Target, a bacterial DUF4265 domain-containing protein: MIKYQDLELAFDFVSFGGYSENEAYFSKKTGKFYYISDNIDAEEESIPDDLFESDEYIQVPDKQELDLGKQLVIDFTSEHLADELENVYQVFRKKGAYSRFKELLANRGLVEKWHQYEEINQKKALSAWAKEHDIDLNEK

Starting binder, a 116-residue nanobody: QVQLQESGGGLVQAGGSLRLSCVASGRLSGRRLDVWFRQAPGKERKFVAAIKDDSTSSAESVKGRFTISRDNAKNTVHLQMNSLKPEDTAVYYCHSGDRLDNTDYWGKGTQVTVSS

Backbone model:
Amino acid sequence: MIKYQDLELAFDFVSFGGYSENEAYFSKKTGKFYYISDNIDAEEESIPDDLFESDEYIQVPDKQELDLGKQLVIDFTSEHLADELENVYQVFRKKGAYSRFKELLANRGLVEKWHQYEEINQKKALSAWAKEHDIDLNEK
Amino acid sequence: QVQLQESGGGLVQAGGSLRLSCVASGRLSGRRLDVWFRQAPGKERKFVAAIKDDSTSSAESVKGRFTISRDNAKNTVHLQMNSLKPEDTAVYYCHSGDRLDNTDYWGKGTQVTVSS
Repeated sequence: MIKYQDLELAFDFVSFGGYSENEAYFSKKTGKFYYISDNIDAEEESIPDDLFESDEYIQVPDKQELDLGKQLVIDFTSEHLADELENVYQVFRKKGAYSRFKELLANRGLVEKWHQYEEINQKKALSAWAKEHDIDLNEK
Repeated sequence: QVQLQESGGGLVQAGGSLRLSCVASGRLSGRRLDVWFRQAPGKERKFVAAIKDDSTSSAESVKGRFTISRDNAKNTVHLQMNSLKPEDTAVYYCHSGDRLDNTDYWGKGTQVTVSS
């Protein structure tokens, strides 16, 4: 059994948008997380030699893999801002999409609702992912 | 704009201890992820330790020797480094980011040198 907060930490690490080279792996046998920030650091002696070959290790998914990025914005917009759905699609075709989306939320008084929506859906997606891989997750 | 400032680096003998601090000049998100990275000469930047809320993680190479902690009242993240080895010699950078706000701040780094 592992704490939700430990999985959430790994998820945030791998989902951080500035670095596509952040990875994290979970061992089903030991319950340990292994964090990797750059594959050129493969010399690090404490990383298991079979990390990429053994089915013991499950890679922690990022937000795009769990549809918690752009797709979550589209889902929220459909549910709470349906009249802006086409606009939001256009916003996400250009750089700075999240900044512009947050401006829209602020103008409509929906920032807190969006944060709650993200938190609930993140917990749901990570819990489902854990169950799919037979990971015993403590959500307390 | 928020700026991160590292301090506490320096020259220390193997087996010694140092405590790094990273102070933010402005408001940071309560949901942020704070991370220490390090970069040795000629090498890529490597993960050292991370903290979010009450949860922490560290690289296997420093586990048991380094402890990350956070003082939210002072907007400060610490890295306590014990049992230092020459292999720990690097520039240490703090990073703070919030996935929900799409924010990303880096410090300029502080040098740690461990002599035998």

The site is largely helical, mixing hydrophobic target residues (Leu9, Phe13, Phe16) with acids (Glu8, Asp12, Glu118) and lysines (Lys63, Lys102). All three binder CDR loops reach the target, as does part of the framework. Numbering is sequential along each chain, not by an antibody scheme. Every structure and binding effect here is predicted by computation, and none is measured. Mutations are always in the binder, their contact partners are in the target, and each mutant is built on and compared with the incumbent, the best design so far.

The first mutant combines Thr56Asp, Ala59Lys, Asp98Thr and Asp101Ser. Asp101 forms a salt bridge with target Lys102, while the other three only graze the surface. It comes out far behind in the prediction. No reliable pose emerges, so loss of the bridge is only a possible cause.

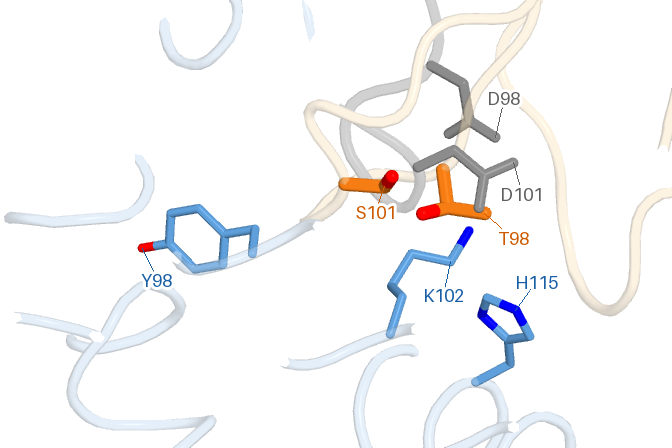
Asp101Ser and Asp98Thr, with old side chains gray, new ones orange, and target Tyr98, Lys102 and His115 blue. These views use one predicted model apiece and draw its polar contacts as dashes; the text counts only contacts that most of the models share.

Next come Ser57Thr, His95Tyr, Leu100His and Asp104Tyr. Ser57 rests on target Tyr35, Leu100 on Glu118, and the other two on Phe16. Predicted affinity is about unchanged, and the starting design stays. His100 hydrogen-bonds to target Glu118 and Thr57 adds Leu9, but binder Trp106 leaves Tyr19, so small gains and losses may cancel.

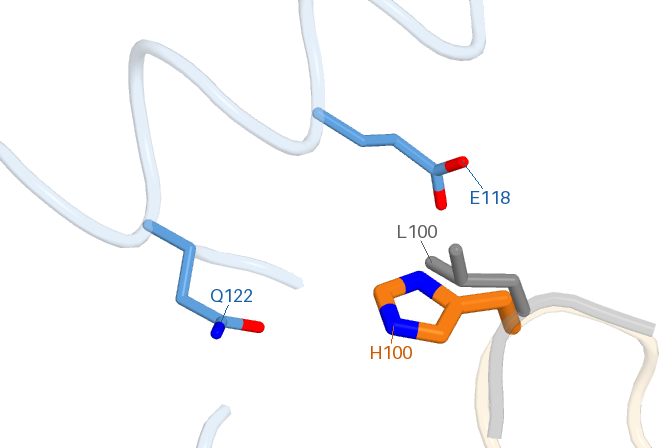
Leu100His beside target Glu118 and Gln122.

Arg31Tyr, Ser57Met, Ala59Tyr and Arg99His follow. Arg31 hydrogen-bonds to target His115, Ser57 touches Tyr35, Ala59 grazes Glu44, and Arg99 pairs with Asp12 and hydrogen-bonds to Gln122. The set is expected to reduce affinity. Met57 and Tyr59 add contacts and Tyr31 moves to target Glu119, but His99 lacks the bonds to Asp12 and Gln122, which may outweigh the extra packing.

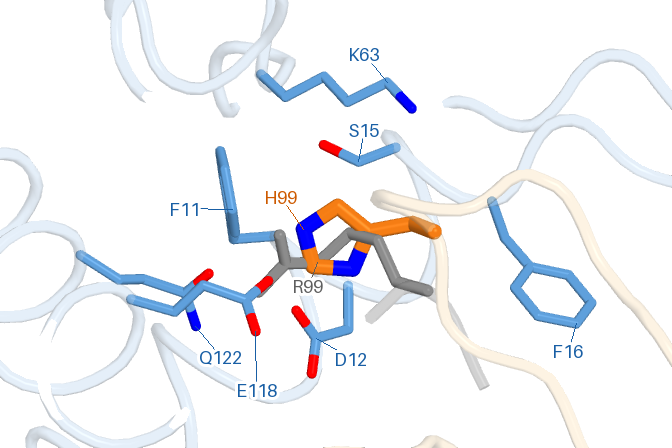
Arg99His among target Phe11, Asp12, Ser15, Lys63 and Gln122.

Arg99His appears again, with Arg31His and Thr56Asp, replacing the same two arginines and a threonine that brushes target Leu9. The prediction is about level, so nothing is adopted. This time His99 hydrogen-bonds to target Asp12, and His31 to Glu119. Polar bonds to these acids may partly substitute for the arginines' interactions.

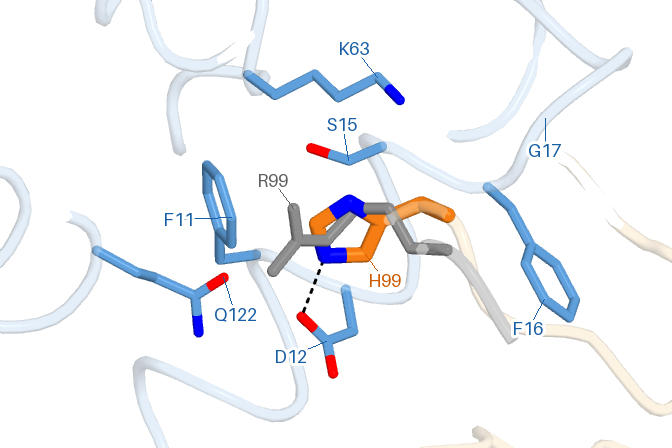
Arg99His with target Asp12, Ser15, Gly17 and Lys63.

Leu33Lys, Gly97Glu and Arg99Val alter a leucine lying on target Leu9, Asp12 and Phe13, a glycine near Phe16, and the arginine paired with Asp12. Modelled affinity falls sharply, and the binder cannot be placed with confidence. Putting a charge against hydrophobic residues while removing a salt bridge is a plausible cause.

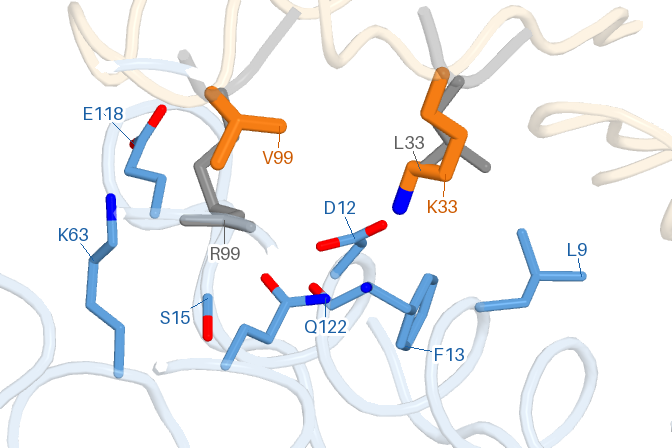
Arg99Val and Leu33Lys near target Leu9, Asp12 and Phe13.

Asp98Glu, Arg99Lys and Asp104Glu preserve the charges of CDR3. Asp98 skims target Phe16, Asp104 lies against it, and Arg99 holds Asp12. This mutant comes out ahead in the prediction and becomes the incumbent. Glu98 now forms a salt bridge with target Lys102, Lys99 retains Asp12 and Gln122, and Glu104 meets Tyr19. The extra methylene that lets Glu98 reach its partner is a likely contributor, though it is not tested alone.

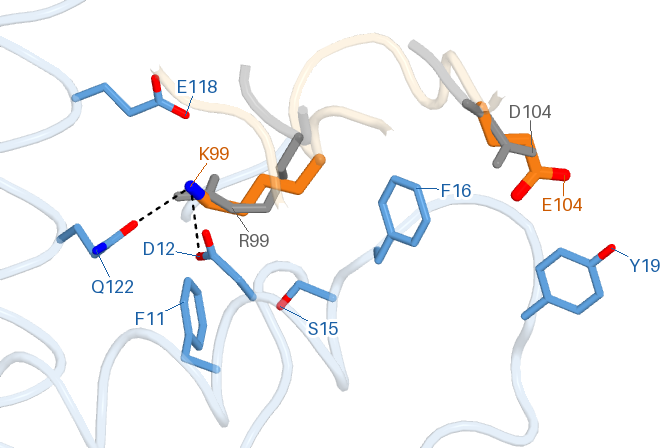
Arg99Lys and Asp104Glu with target Asp12, Phe16, Tyr19 and Gln122.

Ser55Pro, Ser57Gly and Gly97Tyr are tried together. In CDR2, Ser55 hydrogen-bonds to target Asp6 and the Gln5 backbone, and Ser57 touches Tyr35; Gly97 lies near Phe16. Reduced affinity is predicted. Tyr97 gains packing against target Phe16, but Gly57 nearly loses contact, and Pro55 sits in place without hydrogen bonds. Proline has no donor to offer, which probably contributes.

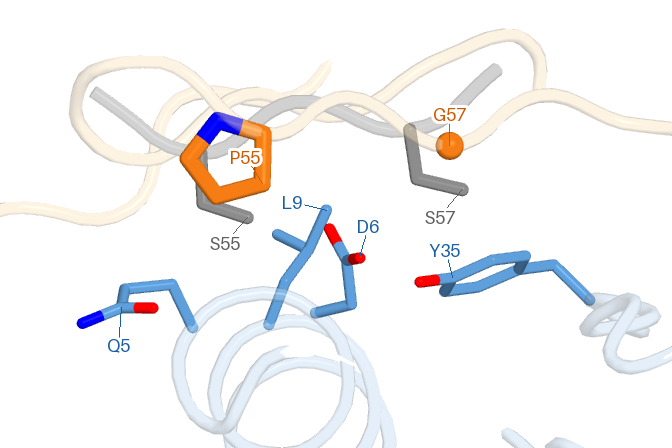
Ser55Pro and Ser57Gly beside target Gln5, Asp6, Leu9 and Tyr35.

With Ser55Arg, His95Arg and Glu98Pro, the old target partners are Gln5, Asp6 and Leu9 for the serine, Phe16 for the histidine, and Lys102 for the glutamate. The prediction puts the mutant behind. Arg95 finds a salt bridge with target Glu21, but Arg55 gives up its hydrogen bonds and approaches the like-charged Lys3, and Pro98 cannot pair with Lys102. One new bridge seems too little compensation.

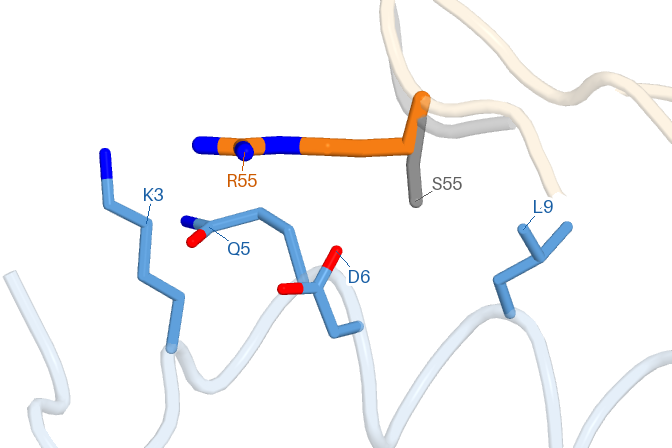
Ser55Arg near target Lys3, Gln5, Asp6 and Leu9.

The next mutant carries Lys52Tyr, Ser57Met and Asp101Val. Lys52 bridges target Glu8 and Asp12, Ser57 touches Tyr35, and Asp101 pairs with Lys102. It is expected to reduce affinity greatly. Tyr52 hydrogen-bonds to target Glu8, Met57 spreads over Leu9, Phe13 and Tyr35, and Val101 meets Tyr98 and Lys102. The new packing may fit too poorly to repay the lost salt bridges; as in the earlier Met57 mutant, binder Leu33 loses target Phe13.

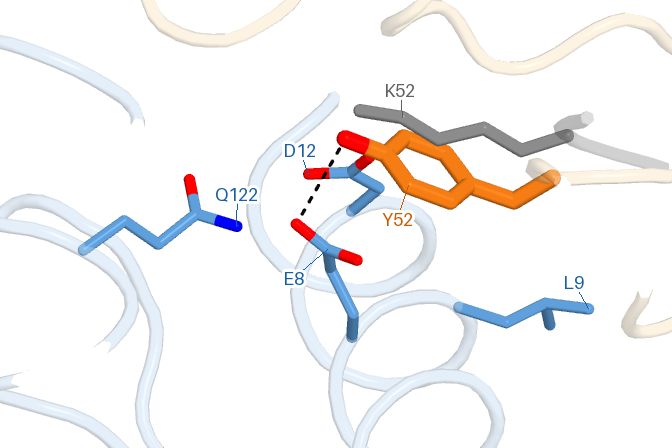
Lys52Tyr facing target Glu8, Leu9 and Asp12.

Ala59Lys, Glu98Tyr and Leu100Thr change an alanine near target Glu45, the glutamate paired with Lys102, and a leucine now resting on Tyr98 and Trp114. Computed affinity scarcely moves, and the incumbent stays. Lys59 pairs with target Glu44, Tyr98 hydrogen-bonds to His115 and Glu118, and Thr100 bonds to Glu118 while keeping Trp114. These polar contacts appear to offset the lost bridge.

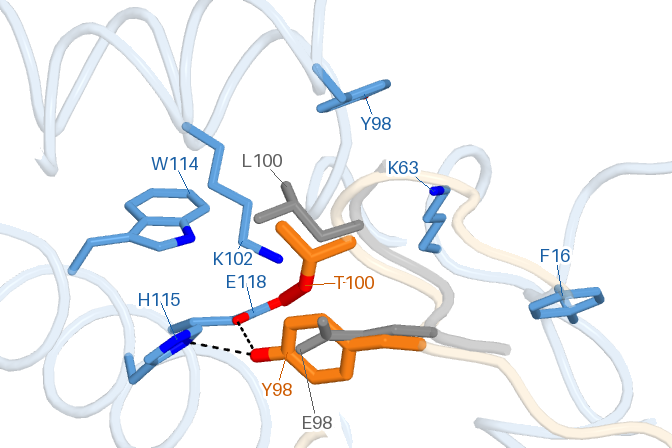
Leu100Thr and Glu98Tyr among target Tyr98, Lys102, Trp114, His115 and Glu118.

Glu98Ala, Leu100Phe and Asp101His replace both acids paired with target Lys102, along with the leucine on Tyr98 and Trp114. The mutant trails in the prediction. Ala98 makes almost no contact, Phe100 turns to target Lys63, Leu68 and Glu118, and His101 hydrogen-bonds to Lys102. One hydrogen bond is probably a poor exchange for two salt bridges.

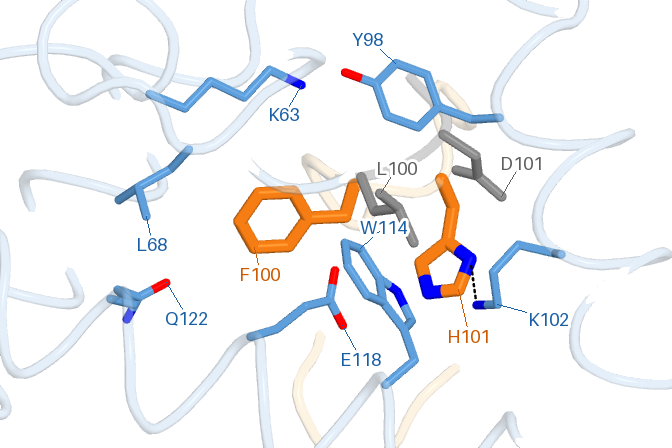
Leu100Phe and Asp101His with target Lys63, Leu68, Lys102, Trp114 and Glu118.

Ser57Thr, Ser96Leu and Asn102Ile come next. Ser57 touches target Tyr35, Ser96 has no consistent partner, and binder Asn102 lies on Gly17 and hydrogen-bonds to Lys63. A large loss of affinity is predicted. Thr57 adds target Leu9, Leu96 still finds no partner, and Ile102 only brushes Gly18. Since Thr57 was tolerated in an earlier mutant, suspicion falls on the lost hydrogen bond or an altered CDR3 shape.

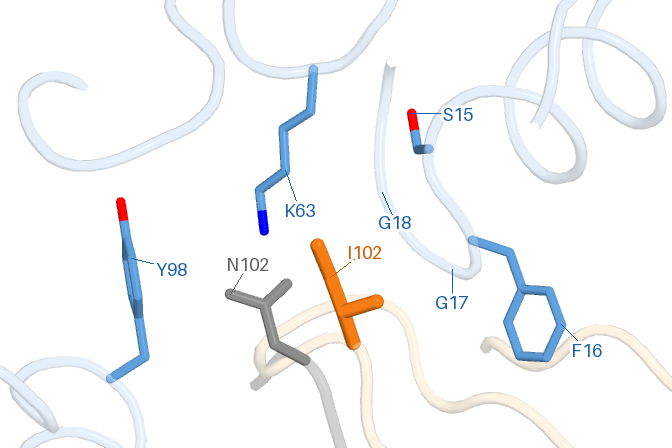
Asn102Ile beside target Gly17, Gly18 and Lys63.

Lys52Leu, Ser57Leu, Asp101Thr and Glu104Phe are made together. Lys52 pairs with target Glu8 and Asp12, Ser57 touches Tyr35, Asp101 pairs with Lys102, and Glu104 rests on Tyr19. The set is expected to enhance affinity, and all four are carried forward. In a shifted pose, both new leucines contact target Leu9, Thr101 lies against Tyr98 and Lys102, and Phe104 covers Phe16 through Gly18. Leucines may fit around Leu9 better than the earlier tyrosine and methionine, although no single mutation can take the credit.

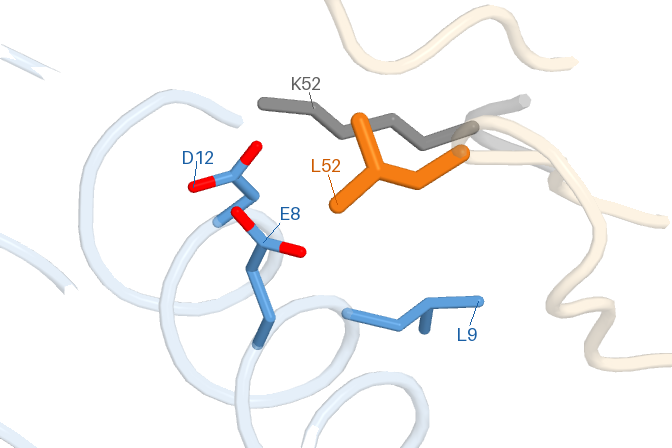
Lys52Leu facing target Glu8, Leu9 and Asp12.

Asp53Ser, Lys99Arg and Phe104Glu follow. Asp53 sits close to the like-charged target Glu8, Lys99 pairs with Asp12 and touches Phe16, and Phe104 covers Phe16 through Gly18. The prediction places this mutant ahead, making it the incumbent. Ser53 has no lasting contact, Glu104 keeps only target Gly18, and Arg99 bridges both Asp12 and Glu118 while hydrogen-bonding to Gln122. Relief of repulsion and the broader reach of the guanidinium group may both help.

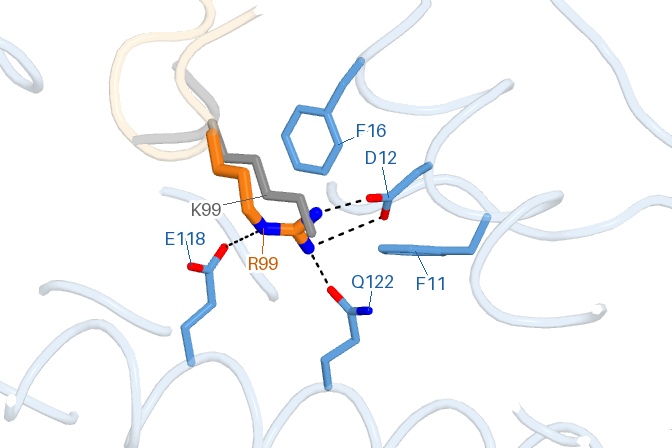
Lys99Arg among target Asp12, Phe16, Glu118 and Gln122.

Ser55Ala, Leu57Ala and Arg99Lys alter the serine bonded to target Asp6, the leucine on Leu9 and Tyr35, and the arginine spanning Asp12 and Glu118. Affinity is expected to drop. The pose shifts, and each position loses a target interaction: Ala55 the Asp6 bond, Ala57 the Leu9 contact, and Lys99 the Glu118 bridge. Any of these could account for the result.

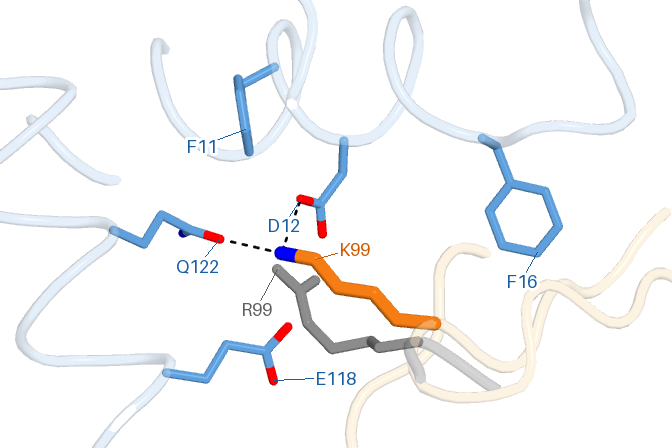
Arg99Lys with target Asp12, Phe16, Glu118 and Gln122.

Another mutant combines Gly30Ser, Leu52Trp and Leu100Gly. Gly30 grazes target His115, Leu52 lies on Glu8, Leu9 and Asp12, and Leu100 nestles among Tyr98, Phe101, Lys102 and Trp114. It falls far behind in the prediction, with no dependable pose. Tryptophan may be too bulky for its place, and glycine would leave the aromatic cluster unfilled.

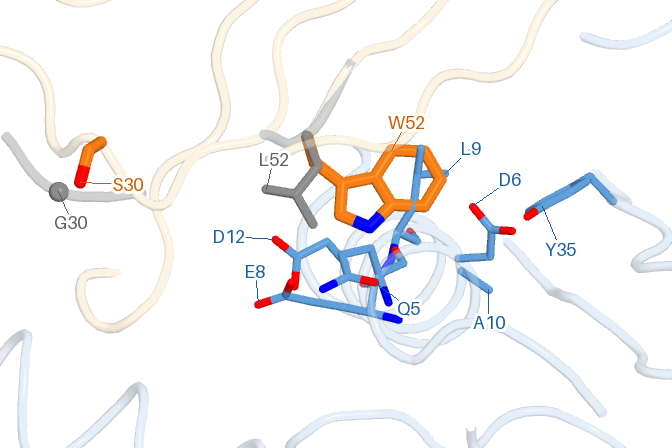
Leu52Trp and Gly30Ser, laid onto the earlier design's pose, near target Glu8, Leu9, Asp12 and Tyr35.

Arg31Gly, Leu57Ala and Leu100Arg replace an arginine now bridging target Glu8 and Glu119, the leucine on Leu9 and Tyr35, and the leucine in the aromatic cluster. Modelled affinity is much reduced. The binder shifts, Gly31 loses contact, Ala57 keeps only target Tyr35, and Arg100 turns to Glu112 and His115. Its new salt bridge with Glu112 apparently cannot replace two lost bridges and the hydrophobic packing.

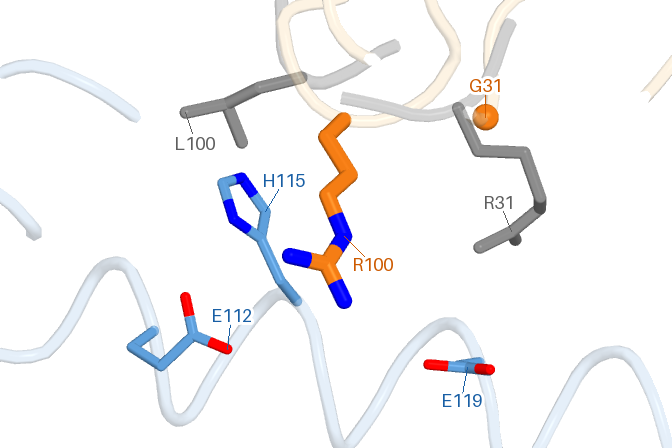
Leu100Arg and Arg31Gly, with the old binder laid onto the new pose, beside target Glu112, His115 and Glu119.

His95Tyr, Glu98Trp and Leu100Tyr put large aromatic rings into CDR3. His95 currently has no stable partner, Glu98 pairs with target Lys102, and Leu100 occupies the aromatic cluster. The prediction leaves this mutant far behind. Tyr95 reaches target Tyr19, Trp98 lies on His115, and Tyr100 on Glu118. Giving up both the bridge and the cluster is the likely cost.

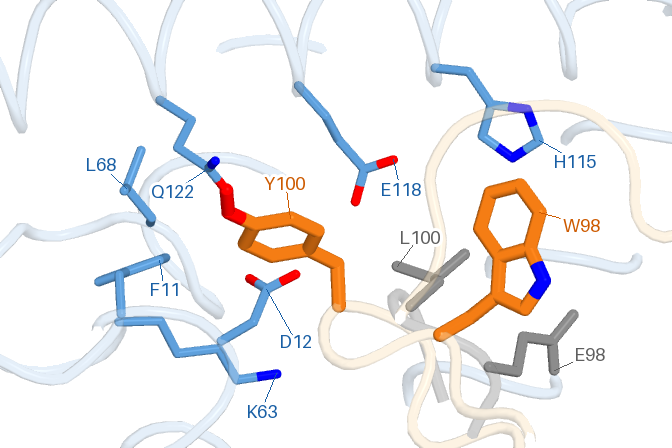
Leu100Tyr and Glu98Trp near target Lys63, Leu68, His115 and Glu118.

The best design overall is the incumbent established by Asp53Ser, Lys99Arg and Phe104Glu: QVQLQESGGGLVQAGGSLRLSCVASGRLSGRRLDVWFRQAPGKERKFVAAILSDSTLSAESVKGRFTISRDNAKNTVHLQMNSLKPEDTAVYYCHSGERLTNTEYWGKGTQVTVSS

It differs from the start by Lys52Leu, Asp53Ser, Ser57Leu, Asp98Glu, Asp101Thr and Asp104Glu, with Arg99 restored. It comes out far ahead of the start in the prediction, with a confidently modelled interface.

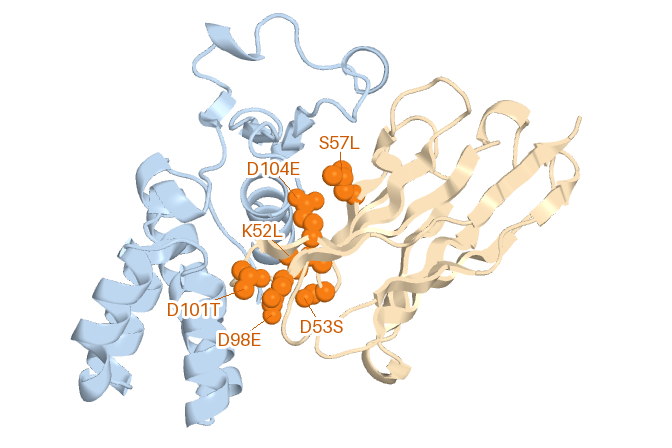
The final complex, with the target pale blue, the binder pale orange, and side chains that differ from the start as orange spheres.

The predictions favor a binder that matches this target's charges and covers its hydrophobic patches with medium-sized aliphatic side chains, though every preference is inferred from combined mutations. Binder Arg99 spans target Asp12 and Glu118, Arg31 spans Glu8 and Glu119, and Glu98 reaches Lys102. Binder Leu52 and Leu57 flank target Leu9, while Leu100 sits among Tyr98, Phe101 and Trp114, with Thr101 alongside. A small hydrogen-bond donor suits binder position 55, facing target Asp6, and a neutral residue suits position 53, near Glu8. Framework residues Phe37 and Arg45 through Phe47 add support around target Asn39.

The predictions disfavor large aromatics at binder position 52, glycine or alanine at 57, and loss of the hydroxyl at 55. At position 100, histidine and threonine are tolerated in earlier backgrounds, but mutants with glycine, arginine, phenylalanine or tyrosine all fall behind. They also argue against leaving target Asp12 without a polar partner, or stripping Lys102 of both its acidic partners.